The target is a bacterial iron-containing alcohol dehydrogenase.

Target sequence: MPIAYRDGKNREARHQMALAALEEGICINNSSVTLVHGLSRPIGALFHVAHGISNAMVLKACFSFALEGTYERFADLARAIGVADAQMGDIAAAEQFLKAIEHICEVCEVPTLEKYGIPREEFYAAIPKMAQDALDSGSPGNTRKAPTFEDCQEIYKATYAR

Starting binder sequence: MEEKYAKLEKKFAKIVKKMKAPGLTPEEQEEIKEAKIDLFIDILIFLLEAFDDDEEDEFIEQLAEFMKMFWEEVEKFRN

A model of the two together, with the target as the first chain:
Amino acid sequence: MPIAYRDGKNREARHQMALAALEEGICINNSSVTLVHGLSRPIGALFHVAHGISNAMVLKACFSFALEGTYERFADLARAIGVADAQMGDIAAAEQFLKAIEHICEVCEVPTLEKYGIPREEFYAAIPKMAQDALDSGSPGNTRKAPTFEDCQEIYKATYAR
Amino acid sequence: MEEKYAKLEKKFAKIVKKMKAPGLTPEEQEEIKEAKIDLFIDILIFLLEAFDDDEEDEFIEQLAEFMKMFWEEVEKFRN
């Protein structure tokens, strides 16, 4: 059952986040890109994964995290690439965008971290350091939904589980 | 934006040519896989940046069409 279809409290919270980001000089418009770059770099540095591959590896998990704060943007993207039509509501369209990202990663044969040869135990042991390095870079903090240390760790776990 | 787009078109043309080539070695096949991933990421990032920068609707539509063309070509040669 859809419970929070229209919620003035959620709209107001999103508005306040946008204003806070602007006041601190953070550009809301580039948030998804900076999250992907911020979290992919520690993987490349520690495990010697080519930059494009590490970006692709974190893509689904990063966009899933960012989804709540970017429904309208992802919906617009879904319509632009033809996986949603104008009749589809923003939430449904944004989910189609995530499905499209997942599908094209599969088609391009983006390897999992395990297939790439990085053992689960080794990757998981590195997660706290990678999460800290990502946050220290400042890139993840430019998102509409700024990730915490714990958020970054969950994104890395989801990245490996892919 | 125009120069970045032209670079992507050249990369796409090279990848398509390589995907159609007969007798690829395993090393060449792996290079093509990596090139496809790199191009996918480059196109996606460029499209996201165009949306974030509020670029003209026509340019965003051009990028979106390029993404669809890329997707269709890669799907065609899926292995």

All structures and changes in binding described here are computed predictions, and none has been checked by experiment.

## Design 1: position 78

The substitution p.Arg78Glu is expected to hurt, so the starting design stays. Arg78, on binder helix 3, rests against target Val107, whereas the shorter glutamate finds no lasting partner. Binder Trp71 also loses touch with target Val83.

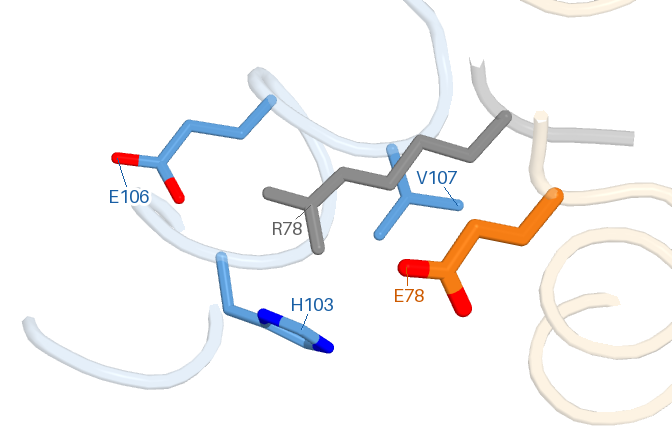
Binder p.Arg78Glu near target His103, Glu106 and Val107, with the old side chain gray, the new one orange and target residues blue. Here and below, any dashes link polar atoms that lie close in one sampled model; the discussion ignores those that don't recur across predictions.

## Design 2: position 51

With p.Phe51Tyr, the modelled interaction gets stronger, and this becomes the best design so far. The ring, on binder helix 2, still lies against target Arg73, Asp76 and Leu77, though it leaves Ala80. Tyrosine adds a hydrogen bond to target Asp76, which probably explains the gain: a ring with a hydroxyl suits this partly charged surface.

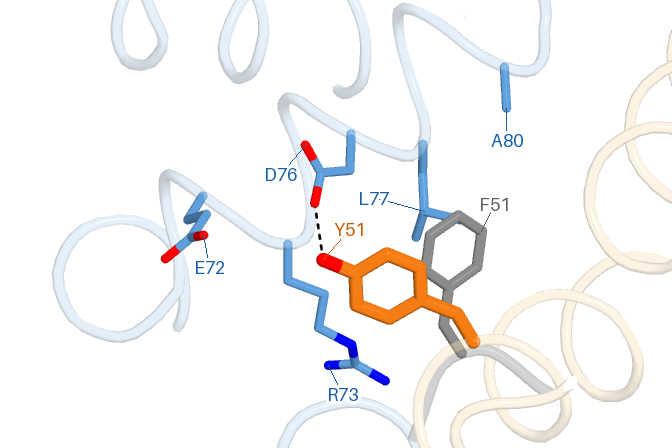
Binder p.Phe51Tyr with target Arg73, Asp76, Leu77 and Ala80.

## Design 3: positions 64 and 68

The pair p.Ala64Tyr + p.Lys68Met comes out far behind in the prediction and is dropped. On binder helix 3, Ala64 touches target Ala80 and Ile81, and Lys68 also reaches Ile81. Tyrosine keeps only Ile81, methionine makes no stable contact, and the salt bridge from binder Lys36 to target Glu109 disappears. The ring may be too bulky, but neither substitution is tested alone.

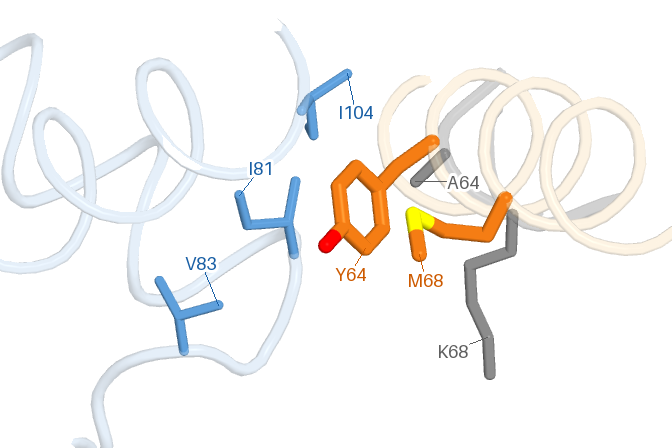
Binder p.Ala64Tyr + p.Lys68Met near target Ile81, Val83 and Ile104, with the old binder overlaid on the new pose.

## Design 4: positions 34 and 48

The calculation strongly disfavors p.Glu34Ala + p.Leu48Tyr, and neither is kept. Beforehand, on binder helix 2, Glu34 contacts target Ile53 and Leu48 sits against target Val33 and Phe63. The variant cannot be placed reliably on the target, so its contacts and each substitution's share of the loss are unknown.

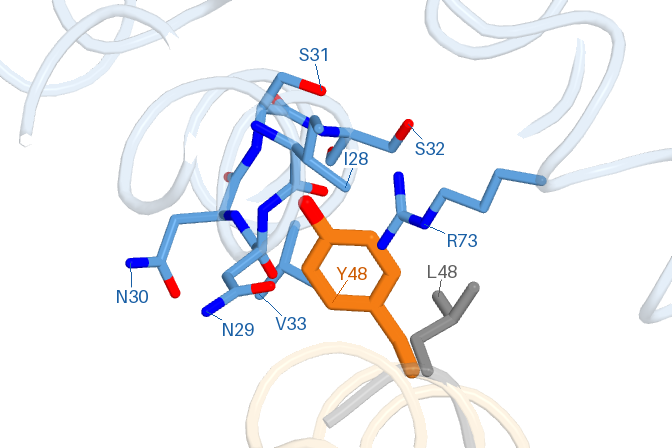
Binder p.Leu48Tyr, overlaid on the earlier pose, near target Asn30, Val33 and Arg73.

## Design 5: position 67

The modelled interaction gets much weaker with p.Met67Ala, which is discarded. Met67, on binder helix 3, only grazes target Ile101 and Ile104, yet the alanine variant has no dependable binding position. Such light contacts hardly explain the loss; perhaps the longer side chain supports the binder's neighboring hydrophobic residues.

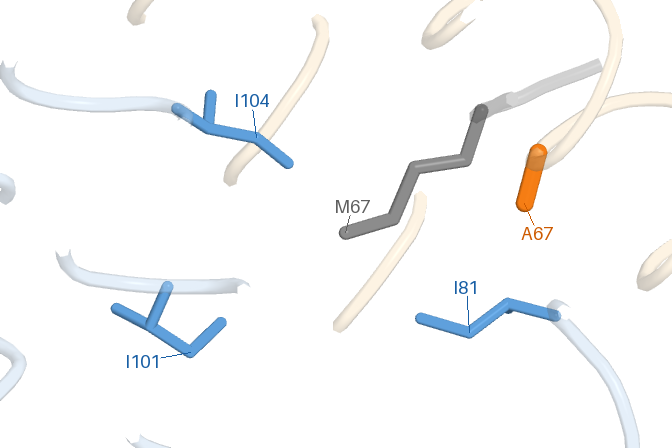
Binder p.Met67Ala with target Ile81, Ile101 and Ile104.

## Design 6: position 41

The substitution p.Ile41Leu comes out behind the best design so far in the prediction. On binder helix 2, isoleucine meets target Asn55 and Ala56, while leucine meets Gly52 and Ala56. Moving the side chain's branch seems to worsen the fit, despite a new hydrogen bond from binder Trp71 to target His103. Isoleucine stays.

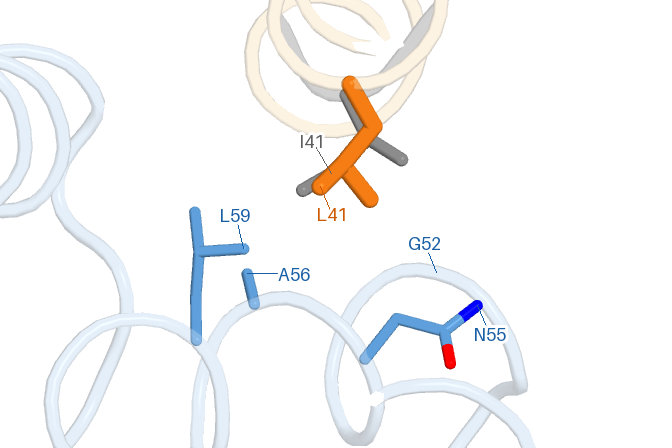
Binder p.Ile41Leu with target Gly52, Asn55, Ala56 and Leu59.

## Design 7: position 36

The charge reversal p.Lys36Glu is expected to hurt badly and is rejected. Lys36, on binder helix 2, forms a salt bridge with target Glu109; glutamate merely brushes target Cys108. Several hydrophobic contacts elsewhere vanish, although binder Ile45 gains target His37. Repulsion from Glu109 plausibly disturbs this end of the interface.

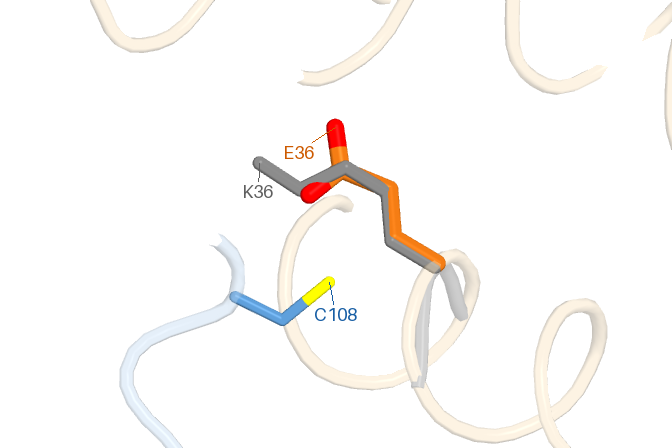
Binder p.Lys36Glu near target Cys108, with the old binder overlaid on the new pose.

## Design 8: position 37

In the prediction, p.Ile37Thr falls far behind, so isoleucine remains. Ile37, on binder helix 2, nestles among target Ile53, Cys108 and Val110. The smaller, more polar threonine only skims them, the binder shifts, and its Glu34 loses target Ile53. This patch appears to need a fuller hydrophobic side chain.

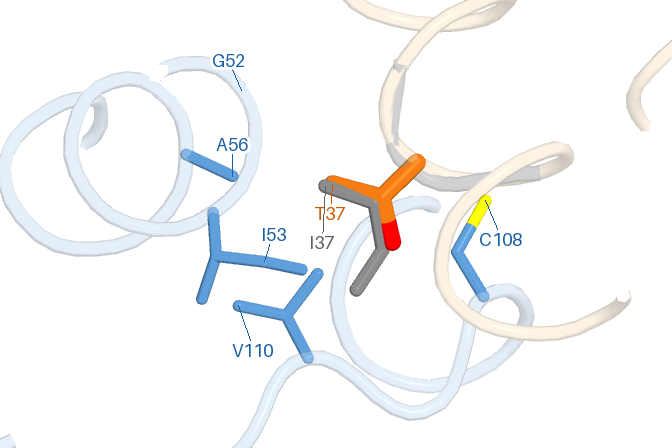
Binder p.Ile37Thr near target Ile53, Cys108 and Val110, with the old binder overlaid on the new pose.

## Design 9: position 40

The substitution p.Phe40Tyr is heavily disfavored by the calculation and is set aside. Phe40, on binder helix 2, sits among target Leu59, Ile101, Ile104 and Cys105. The variant yields no trustworthy arrangement of the complex. A likely reason is that this nonpolar pocket offers a buried hydroxyl no good partner.

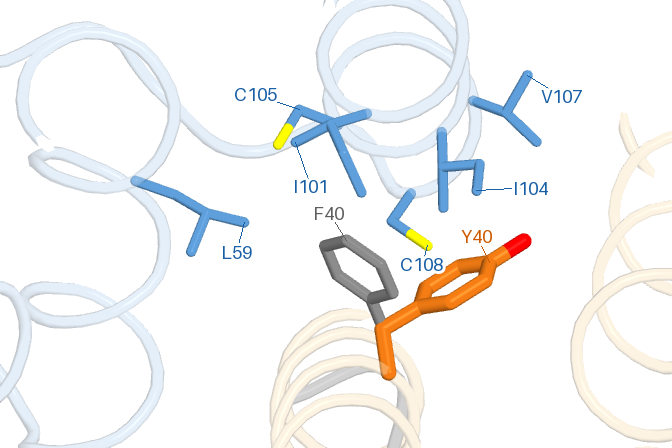
Binder p.Phe40Tyr, overlaid on the earlier pose, among target Leu59, Ile101, Ile104 and Cys105.

## Design 10: position 52

With p.Asp52Asn, the modelled interaction gets weaker, and aspartate is retained. Asp52, on binder helix 2, makes a salt bridge with target Arg73, which asparagine replaces with a hydrogen bond. The side chains are similar in size, so the negative charge is probably what matters.

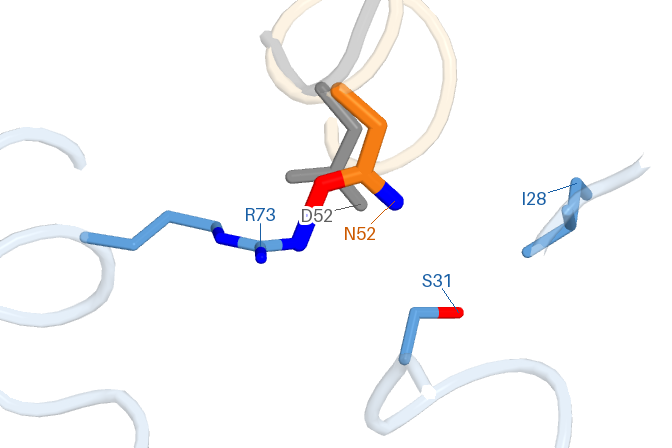
Binder p.Asp52Asn near target Ile28, Ser31 and Arg73, with the old binder overlaid on the new pose.

## Design 11: position 51

Enlarging the ring through p.Tyr51Trp is expected to hurt, so tyrosine stays. Tryptophan keeps target Arg73 but gives up Leu77 and Asp76, including the hydrogen bond. Binder Lys68 also loses target Ile81. A well-placed hydroxyl seems worth more here than extra aromatic surface.

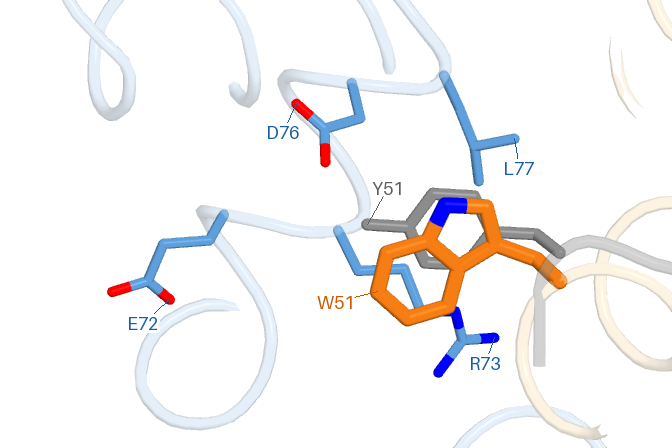
Binder p.Tyr51Trp with target Glu72, Arg73, Asp76 and Leu77.

## Design 12: position 64

The calculation disfavors p.Ala64Ile, and it is not adopted. Isoleucine holds target Ala80 but loses Ile81. Binder Tyr51 also loses its hydrogen bond to target Asp76, and binder Trp71 leaves target Val83. Like the earlier tyrosine here, a larger residue may push helix 3 away.

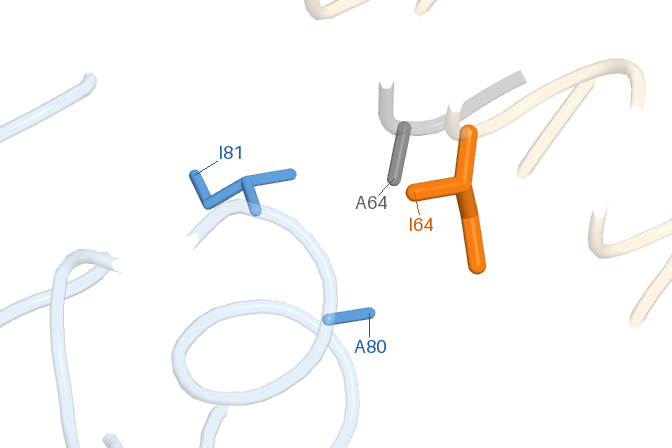
Binder p.Ala64Ile with target Ala80 and Ile81.

## Design 13: position 45

The substitution p.Ile45Phe comes out ahead in the prediction and joins Tyr51 in the best design so far. Ile45, on binder helix 2, scarcely reaches target His37, whereas phenylalanine lies against Val33, Val36, His37 and Asn55. The ring apparently fills unused space. Binder Met67 also gains contact with target Ile81.

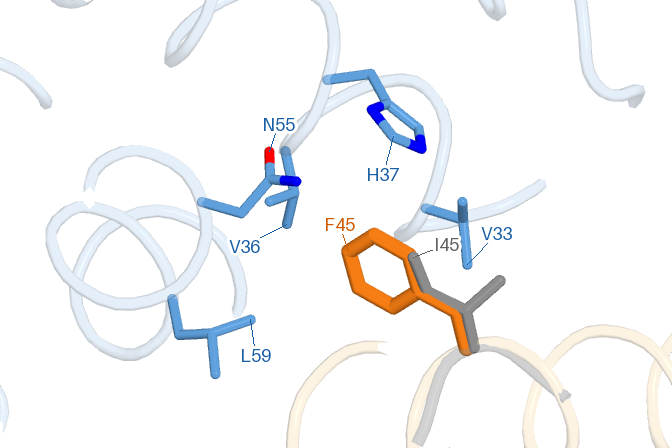
Binder p.Ile45Phe with target Val33, Val36, His37, Asn55 and Leu59.

## Design 14: position 47

The modelled interaction weakens with p.Leu47Phe, so leucine is kept. Leu47, on binder helix 2, touches target Leu77, and phenylalanine adds Ala80 and Ile81. However, binder Phe40 loses target Ile101, suggesting that the local gain costs a better fit elsewhere.

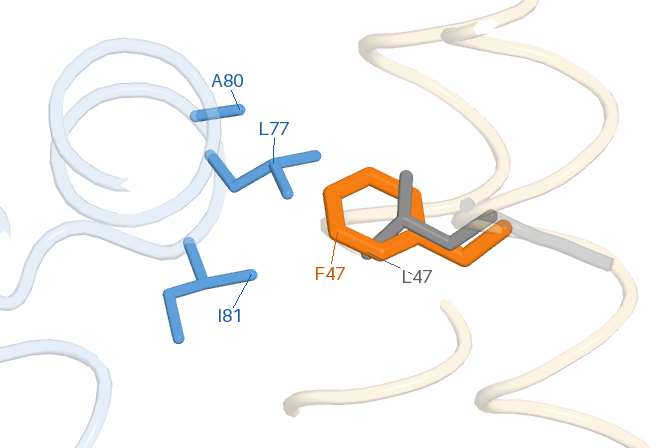
Binder p.Leu47Phe with target Leu77, Ala80 and Ile81.

## Design 15: positions 33 and 67

Together, p.Lys33His + p.Met67Leu are expected to help, and both are carried forward. On binder helix 2, His33 keeps lysine's contact with target Glu109 and adds hydrogen bonding to the backbone of Cys108 and Glu109. Binder Leu67 meets target Ile104 in place of Ile81. Binder Asp54 gains a salt bridge with target Arg14, while binder Lys36 loses its bridge to Glu109. Neither substitution can be credited alone.

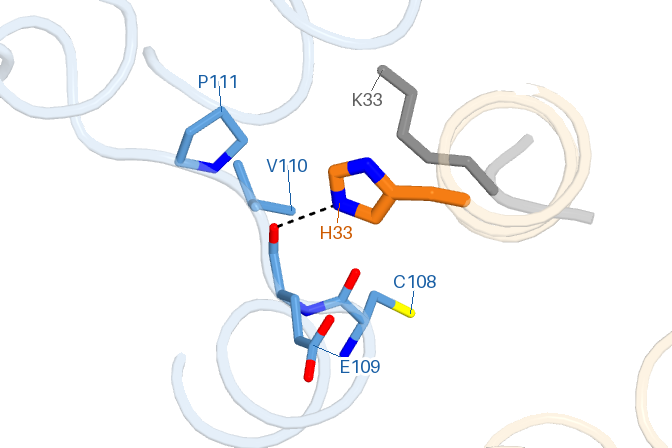
Binder p.Lys33His with target Cys108, Glu109, Val110 and Pro111.

## Design 16: positions 37 and 47

The combination p.Ile37Leu + p.Leu47Ile lands far behind in the prediction and is dropped. Binder Leu37 keeps target Ile53 and Val110 and adds Cys108, while binder Ile47 still touches target Leu77, so local contacts do not explain the result. Elsewhere, binder Phe40, Tyr51 and Asp54 lose target Ile101, Leu77 and Arg14, respectively. Altered branching at either position may change how helix 2 sits.

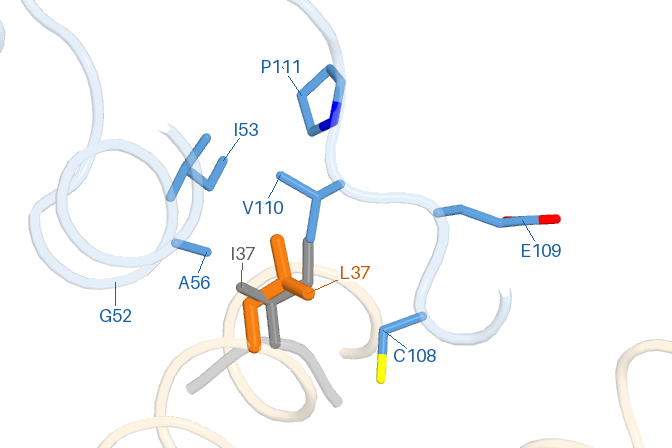
Binder p.Ile37Leu with target Ile53, Ala56, Cys108 and Val110.

## The resulting binder

Design 15 is the best overall, carrying p.Lys33His + p.Ile45Phe + p.Phe51Tyr + p.Met67Leu. It comes out far ahead of the start in the prediction, with a confidently modelled interface.

Final sequence: MEEKYAKLEKKFAKIVKKMKAPGLTPEEQEEIHEAKIDLFIDILFFLLEAYDDDEEDEFIEQLAEFLKMFWEEVEKFRN

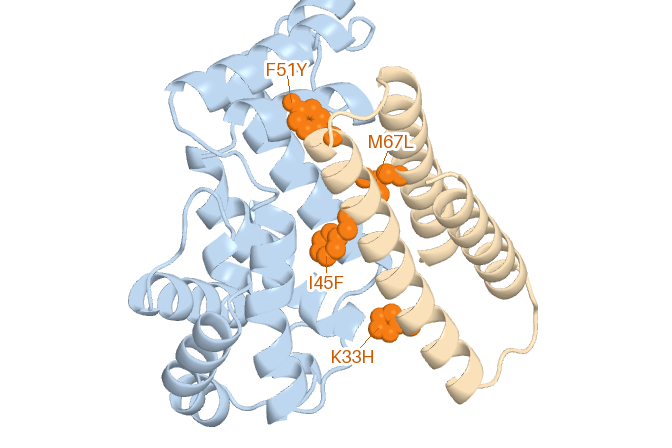
The final complex, with the target pale blue, the binder pale orange and side chains that differ from the start as orange spheres.

Against this target, the predictions favor a hydrophobic face built from binder Ile37, Phe40, Ile41, Leu44, Phe45, Leu47 and Leu48 on helix 2, flanked by Leu67, Trp71 and Val74 on helix 3. They prefer an aromatic ring at binder position 45, a small residue at 64 and a sizeable nonpolar one at 67. At the edges, they favor tyrosine at 51 for target Asp76, a negative charge at 52 for target Arg73, and histidine at 33, at least alongside Leu67.

The predictions argue against polar groups at binder positions 37 and 40, glutamate at 36 or 78, added bulk at 47 or 64, and tryptophan at 51. Even the leucine and isoleucine exchanges tried on helix 2 are disfavored, so side-chain shape appears to matter as well as hydrophobicity.